# Interface edits in a nanobody designed against MMAB

The target was the corrinoid adenosyltransferase MMAB.

Target sequence: MGHGFSSTFTGERRSKDDQVFEALGTTDELSSAIGLASELSSESGHIFAEQLHKVQCMLQDVGANIATPISSAREAHLKRTSFTEKPVLELEQWIDKYTEQLPPLTAFILPSGGKSSAALHFSRAVCRRAERCVVPIVQAGEADPNVAKYLNRLSDYLFVLARYAAMKEGKEEKIYTRSEP

Starting nanobody, numbered sequentially: EVQLVESGGGLVQPGGSLRLSCAASGFIFEIYNMSWVRQAPGKGLEWIGRISSTSYTTYNPSLKSLVTISRDNSKNTLYLQMNSLRAEDTATYYCAKADGYFYFIELPIRALDYWGQGTTVTVSS

Co-folded model of the target and the binder:
Amino acid sequence: MGHGFSSTFTGERRSKDDQVFEALGTTDELSSAIGLASELSSESGHIFAEQLHKVQCMLQDVGANIATPISSAREAHLKRTSFTEKPVLELEQWIDKYTEQLPPLTAFILPSGGKSSAALHFSRAVCRRAERCVVPIVQAGEADPNVAKYLNRLSDYLFVLARYAAMKEGKEEKIYTRSEP
Amino acid sequence: EVQLVESGGGLVQPGGSLRLSCAASGFIFEIYNMSWVRQAPGKGLEWIGRISSTSYTTYNPSLKSLVTISRDNSKNTLYLQMNSLRAEDTATYYCAKADGYFYFIELPIRALDYWGQGTTVTVSS
Repeated sequence: MGHGFSSTFTGERRSKDDQVFEALGTTDELSSAIGLASELSSESGHIFAEQLHKVQCMLQDVGANIATPISSAREAHLKRTSFTEKPVLELEQWIDKYTEQLPPLTAFILPSGGKSSAALHFSRAVCRRAERCVVPIVQAGEADPNVAKYLNRLSDYLFVLARYAAMKEGKEEKIYTRSEP
Repeated sequence: EVQLVESGGGLVQPGGSLRLSCAASGFIFEIYNMSWVRQAPGKGLEWIGRISSTSYTTYNPSLKSLVTISRDNSKNTLYLQMNSLRAEDTATYYCAKADGYFYFIELPIRALDYWGQGTTVTVSS
């Protein structure tokens, strides 16, 4: 199988194209899921919708980086589509802020806790799938490792935010209970 | 191929300290979460904690005061520092590569795609 869109003599590039297309499609799906979570969160009076908007903007930049294969793109295009560590550090700060306000997690929780929390958990699950789609592209050296780090930390952010949303709404989070014979 | 090799186990007296290491190869270490788990003789797996790709740590609450997880991305190495060891800490300790599937809301076994062979810690006078 050949490289992505720009690396071959118009030959066989289905596998690389499929990989990039899947990553871009999953990133788009993630942005859509976050958009739904943002709307539901705004209906419940949550103020973190601005952070979710910033995330959607960063996901466009993730997509631009993925769509610009390092091995075949022109240098000017690589510069315009670069992805730095700064958004990753911003996520860490947000995770810390919400984590400080949450009780310790002592049980396996299930996705629940009201519409905002449930939508954020759905977005978290989509984010984990997006990370799986992006990691092979990074491992091949065709995208910046910071995009994979961003998706990795984003799933933790969405988890913490889902817990925060449930807490602020006074909703109980359901927990896993092992069935006994 | 993914390889994880734990080391640093051995015999230690109660109240002692021990630092375990996990050498990783076959993948881009810095972009993955890593975990420590243990299995005491005759017991199931117990999750110790997780460290993110950017060194953010989360611990099993019952072990939080006893353990510290760290990583050195330049050496592809994961560490577990254990202090104030007790006889009940006798176990085989494993490091594991996590791909982000298995956070707190899923069973630990499903979160751990690749394991090392383990290193045995015995806490005994």

All structures and outcomes below are a structural model's predictions, plausible but untested by experiment.

## CDR2 and the neighbouring loops

The first candidate, S52T, F102Y and I105G, scored about level with the starting sequence, which remained the parent. In CDR2, threonine packed against target Arg153 as serine had. The edited CDR3 positions lost only marginal contacts with target Arg128 and Phe108, while binder Tyr103 gained packing on Phe108.

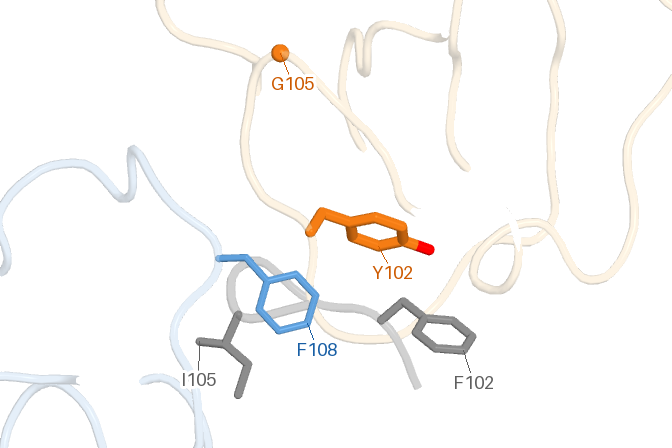
F102Y and I105G near target Phe108, with the old binder laid onto the new pose, old side chains in gray, new ones in orange and target residues in blue. Throughout, dashed lines are the polar contacts of just the one model drawn; only those that persist from model to model count as bonds in the text.

Combining S53Y, Y56E and F104L gave a candidate that scored below the parent sequence. Binder Ser53 had hydrogen-bonded to target Asn152, Tyr56 had lain against target Glu92, Ile95 and Asp96, and Phe104 against target Leu105 and Phe159. The new complex could not be modelled reliably, but glutamate beside acidic residues may have been repelled.

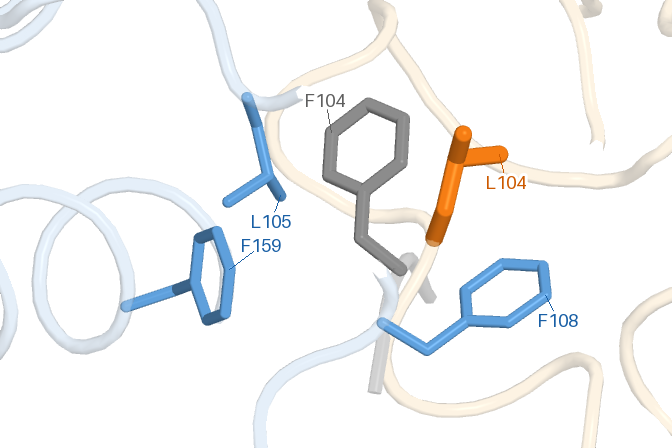
F104L with target Leu105, Phe108 and Phe159.

Y56Q, Y101D and Y103T scored below the parent sequence, and the binder's placement was uncertain. The edits removed aromatic rings from CDR2 and CDR3, where Tyr101 had made a backbone hydrogen bond to target Arg128 and Tyr103 had rested on target Asp156. Smaller polar residues probably offered less packing surface.

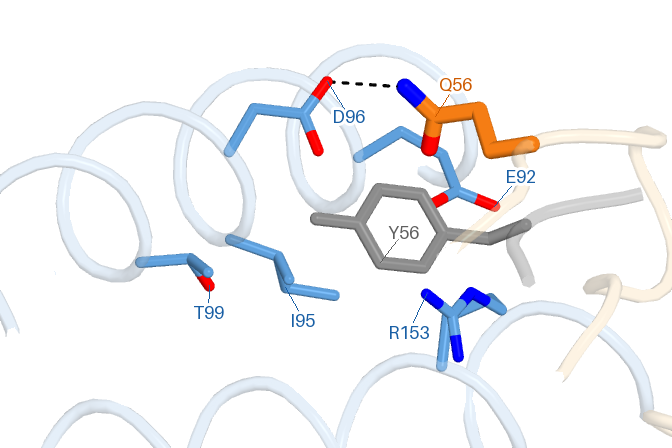
Y56Q with target Glu92, Ile95 and Asp96.

With Y32I, N33Y and D99K, the nanobody scored below the parent sequence. In CDR1, Tyr32 had packed on target Val135 and hydrogen-bonded to Gln139, and binder Asn33 had bonded to target Asn152. No dependable pose emerged, although isoleucine lacks a hydrogen-bonding side chain, and D99K reversed a charge near target Glu131 and Arg132.

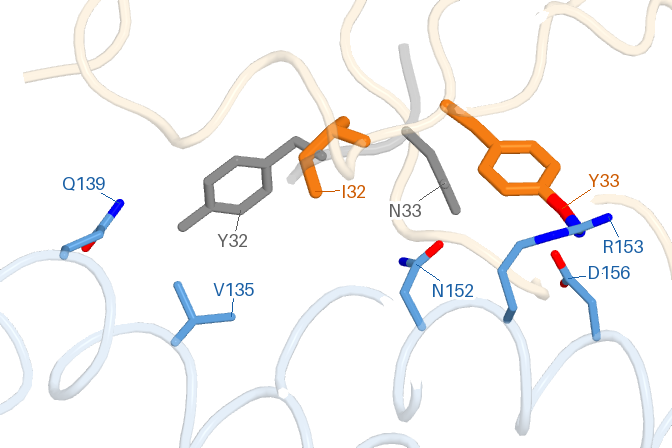
N33Y and Y32I with target Val135, Gln139 and Asn152.

The candidate carrying Y56P, G100E and L107M scored below the parent sequence, with its contacts unresolved. Proline could not reproduce the tyrosine's hydrogen bond to target Asp96 and may have distorted CDR2. In CDR3, Gly100 had only grazed target Arg128, and binder Leu107 had lacked a stable partner.

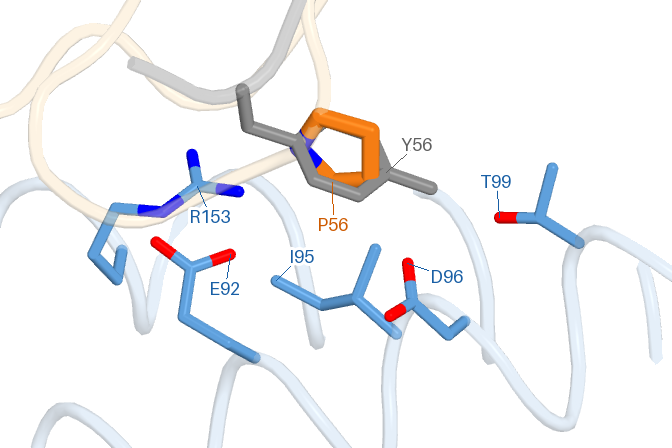
Y56P, laid onto the earlier pose, with target Glu92, Ile95 and Asp96.

S52D, F102Q and L107F together scored below the parent sequence and could not be placed with confidence. Of the replaced residues, only Ser52 had packed appreciably, against target Arg153. Aspartate might have paired with that arginine, so the old contacts did not explain the decline.

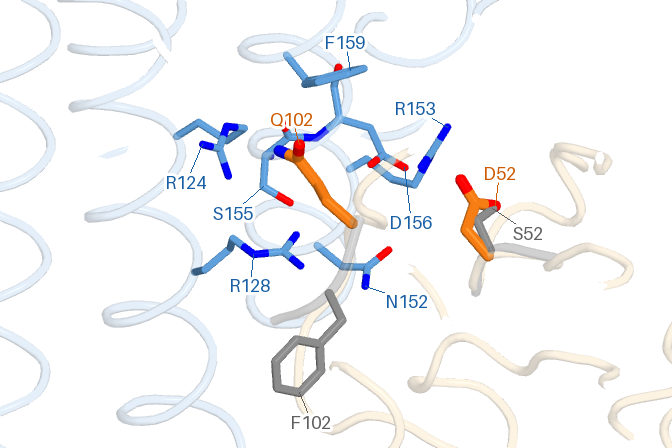
F102Q and S52D, laid onto the earlier pose, with target Arg128, Arg153 and Asp156.

Pairing S52T with S53G produced a candidate that scored above the parent sequence and replaced it. Thr52 retained packing on target Arg153 and added packing and a hydrogen bond to Glu92. Gly53 gave up serine's bond to target Asn152, and the binder lost packing on target Val135 and Ile95, while its Asp99 gained a backbone hydrogen bond to target Arg128. Since S52T had not reached Glu92 in the first candidate, glycine may have let the loop settle differently, although neither edit was tested alone.

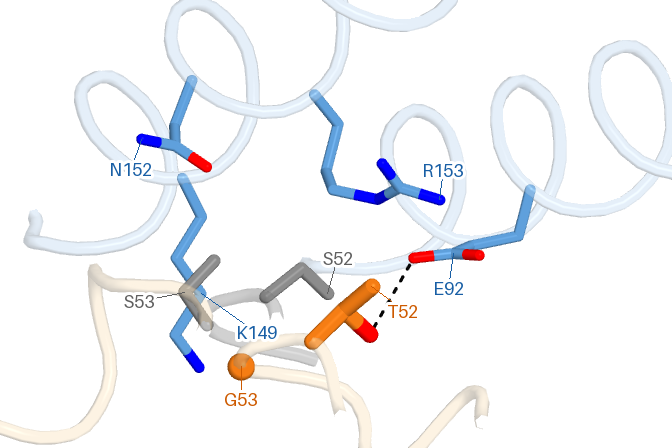
S52T and S53G with target Glu92, Asn152 and Arg153.

## CDR1 and the CDR3 contacts near target Phe159

E30D, F104Y and R110K scored far below the new parent sequence, leaving no trustworthy pose. Binder Glu30 had formed a salt bridge with target Lys149, which the shorter aspartate may have struggled to reach. F104Y added a hydroxyl where phenylalanine had met hydrophobic target Leu105 and Phe159, another possible cost. Binder Arg110 had made no lasting contact.

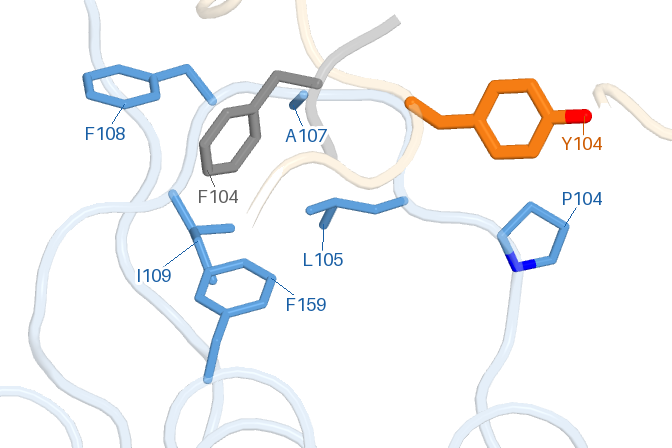
F104Y with target Leu105, Phe108 and Phe159.

A candidate with Y32F, R50K and Y103F scored roughly even with the parent sequence and was not retained. In a shifted pose, binder Phe32 and Ile31 packed on target Val135, and position 103 exchanged target Asp156 for Arg124 while keeping Phe159. Binder Lys50 had no steady partner. The loss of hydrogen bonds from binder Asn33 to target Asp156 and from binder Asp99 to target Arg128 may have offset the added packing.

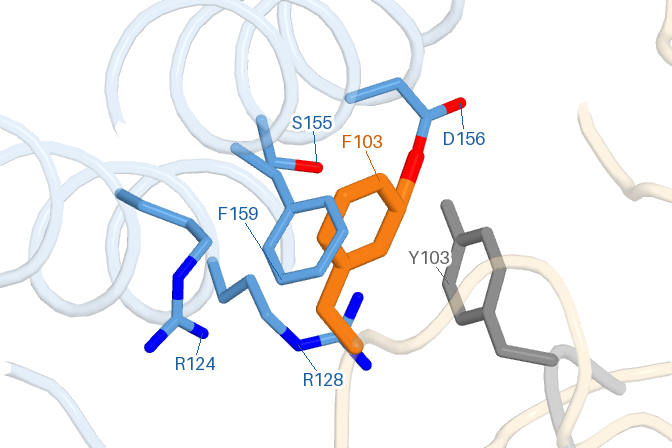
Y103F with target Arg124, Asp156 and Phe159, the old binder laid onto the new pose.

## The target helix bearing Glu92 and Asp96, and its surroundings

With N33Y, T52W and I105M, the design scored far below the parent sequence. Its geometry was uncertain, but bulky rings had replaced small residues that hydrogen-bonded to target Asp156 and Glu92, suggesting crowding and lost polar contacts. Binder Ile105 had merely brushed target Leu105.

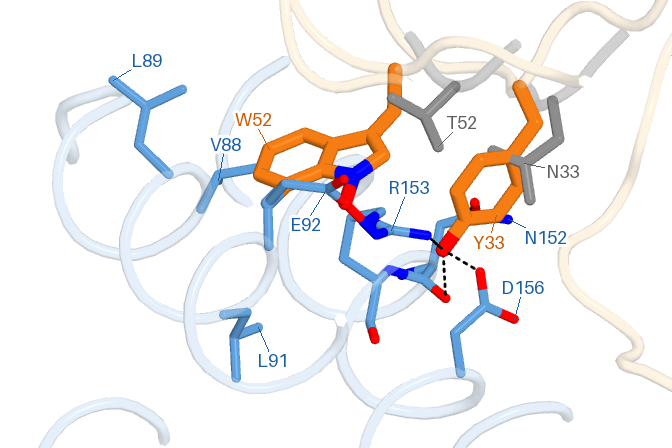
T52W and N33Y with target Glu92, Arg153 and Asp156.

Y56N with F102Y scored far above the parent sequence, and both edits were carried forward. Asn56 kept the hydrogen bond to target Asp96 without the ring's packing on Glu92 and Asp96. Position 102, previously without a stable contact, now packed on target Phe159. A compact amide may have suited the acidic helix, and tyrosine the aromatic patch, but their contributions could not be separated.

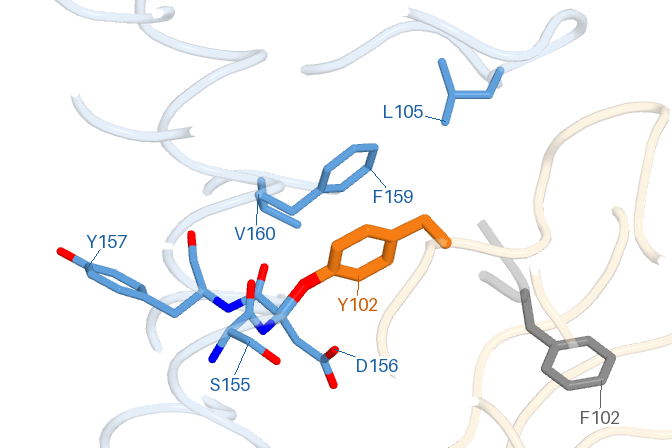
F102Y with target Leu105, Asp156 and Phe159.

The candidate bearing E30W and T54W scored far below the parent sequence and yielded no reliable complex. E30W removed the charge that had paired with target Lys149. Binder Thr54 had fitted against target Glu85, Leu89 and Glu92, hydrogen-bonding to the last, in a space probably too tight for tryptophan.

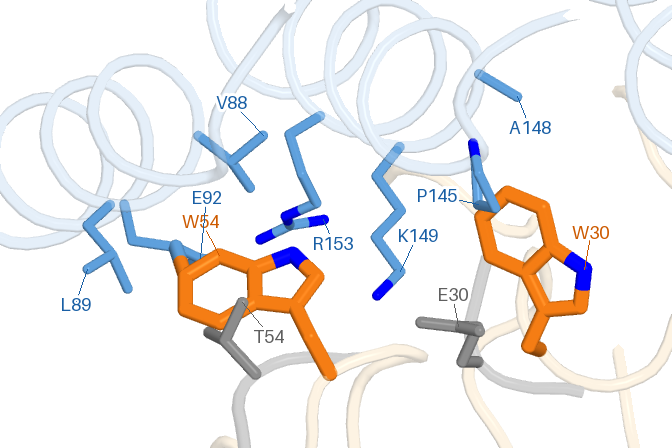
T54W and E30W with target Leu89, Glu92 and Lys149.

I28L, G53S and N56R scored far below the parent sequence. Leu28 kept isoleucine's contacts with target Val138 and Gln139, binder Ser53 remained peripheral, and Arg56 replaced the hydrogen bond to target Asp96 with a salt bridge. Elsewhere, some packing was gained, but binder Glu30 lost its salt bridge to target Lys149, and binder Ile31 and Thr54 lost packing on target Asn152 and Glu85, respectively. Those losses may have outweighed the gains.

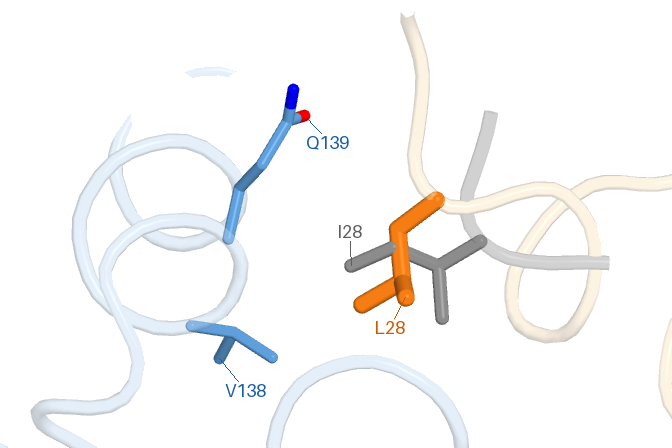
I28L with target Val138 and Gln139.

The combination of I31V, T58H and Y103A scored above the parent sequence and succeeded it. Val31 kept the packing on target Ala148 and Asn152 and added a backbone hydrogen bond to Arg153. Binder His58 hydrogen-bonded to target Asp96, which threonine had not reached. Position 103 had no steady contact before or after, but shrinking it may have let CDR3 rearrange: Tyr101 gained target Arg124 and Phe159, and Phe104 traded target Leu105 for Ile95. No single edit could be credited.

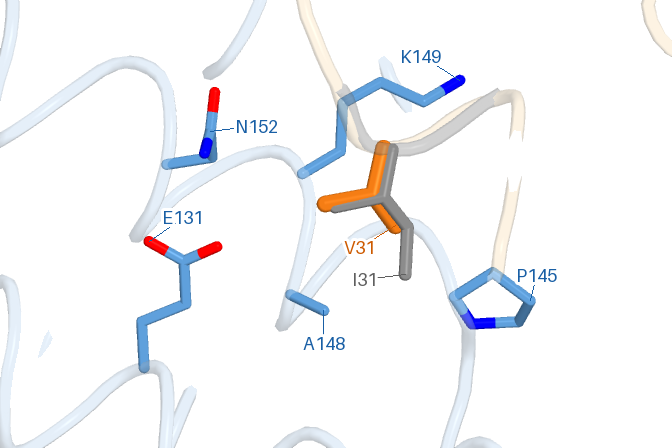
I31V with target Ala148, Lys149 and Asn152.

Applied to this parent sequence, I28L and N56R scored below it and were dropped. Leu28 again preserved the contacts with target Val138 and Gln139. Arg56 packed on target Glu92 and Asp96, forming a salt bridge with Asp96 in place of asparagine's hydrogen bond. These apparently favorable contacts did not account for the result.

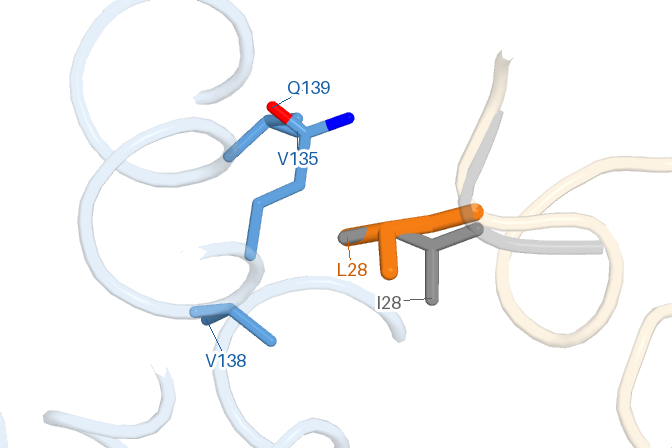
I28L with target Val135, Val138 and Gln139.

## The whole interface

The best design carried I31V, S52T, S53G, Y56N, T58H, F102Y and Y103A. It scored far above the starting sequence, and its interface was predicted with confidence.

Final sequence: EVQLVESGGGLVQPGGSLRLSCAASGFIFEVYNMSWVRQAPGKGLEWIGRITGTSNTHYNPSLKSLVTISRDNSKNTLYLQMNSLRAEDTATYYCAKADGYYAFIELPIRALDYWGQGTTVTVSS

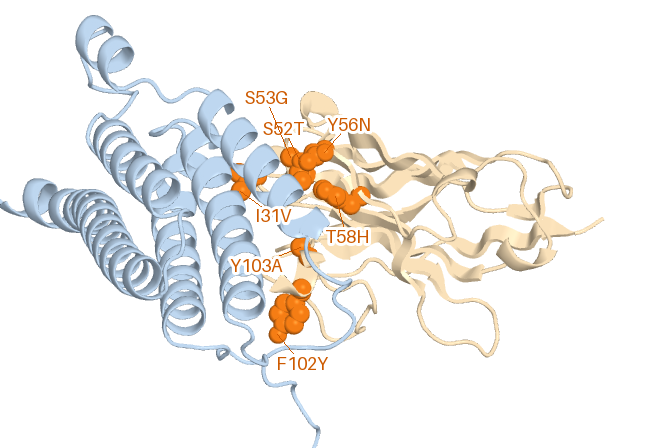
The final complex, with the target in pale blue, the binder in pale orange and side chains that differ from the start as orange spheres.

The predictions favored modestly sized hydrogen-bonding residues in CDR2, facing the acidic helix: binder Thr52 and Thr54 on target Glu92, with glycine between them, and binder Asn56 and His58 on target Asp96. In CDR1 they favored aliphatic residues at 28 and 31, against target Val138 and Ala148 respectively, glutamate at 30 for target Lys149, and asparagine at 33 for target Asp156. In CDR3, aromatic Tyr101, Tyr102 and Phe104, with Ile105, covered the hydrophobic surface formed by target Ile95, Leu105, Phe108, Phe159 and Val160. Binder Asp99 paired with target Arg128, whereas position 103 needed no ring in the final design.

The predictions disfavored candidates with bulky aromatics at binder positions 30, 33 or 52 to 54, with leucine or tyrosine at 104, or with glutamate, glutamine, proline or arginine at 56, the last always accompanied by I28L. Because these edits came in combinations, each is a caution rather than an isolated effect.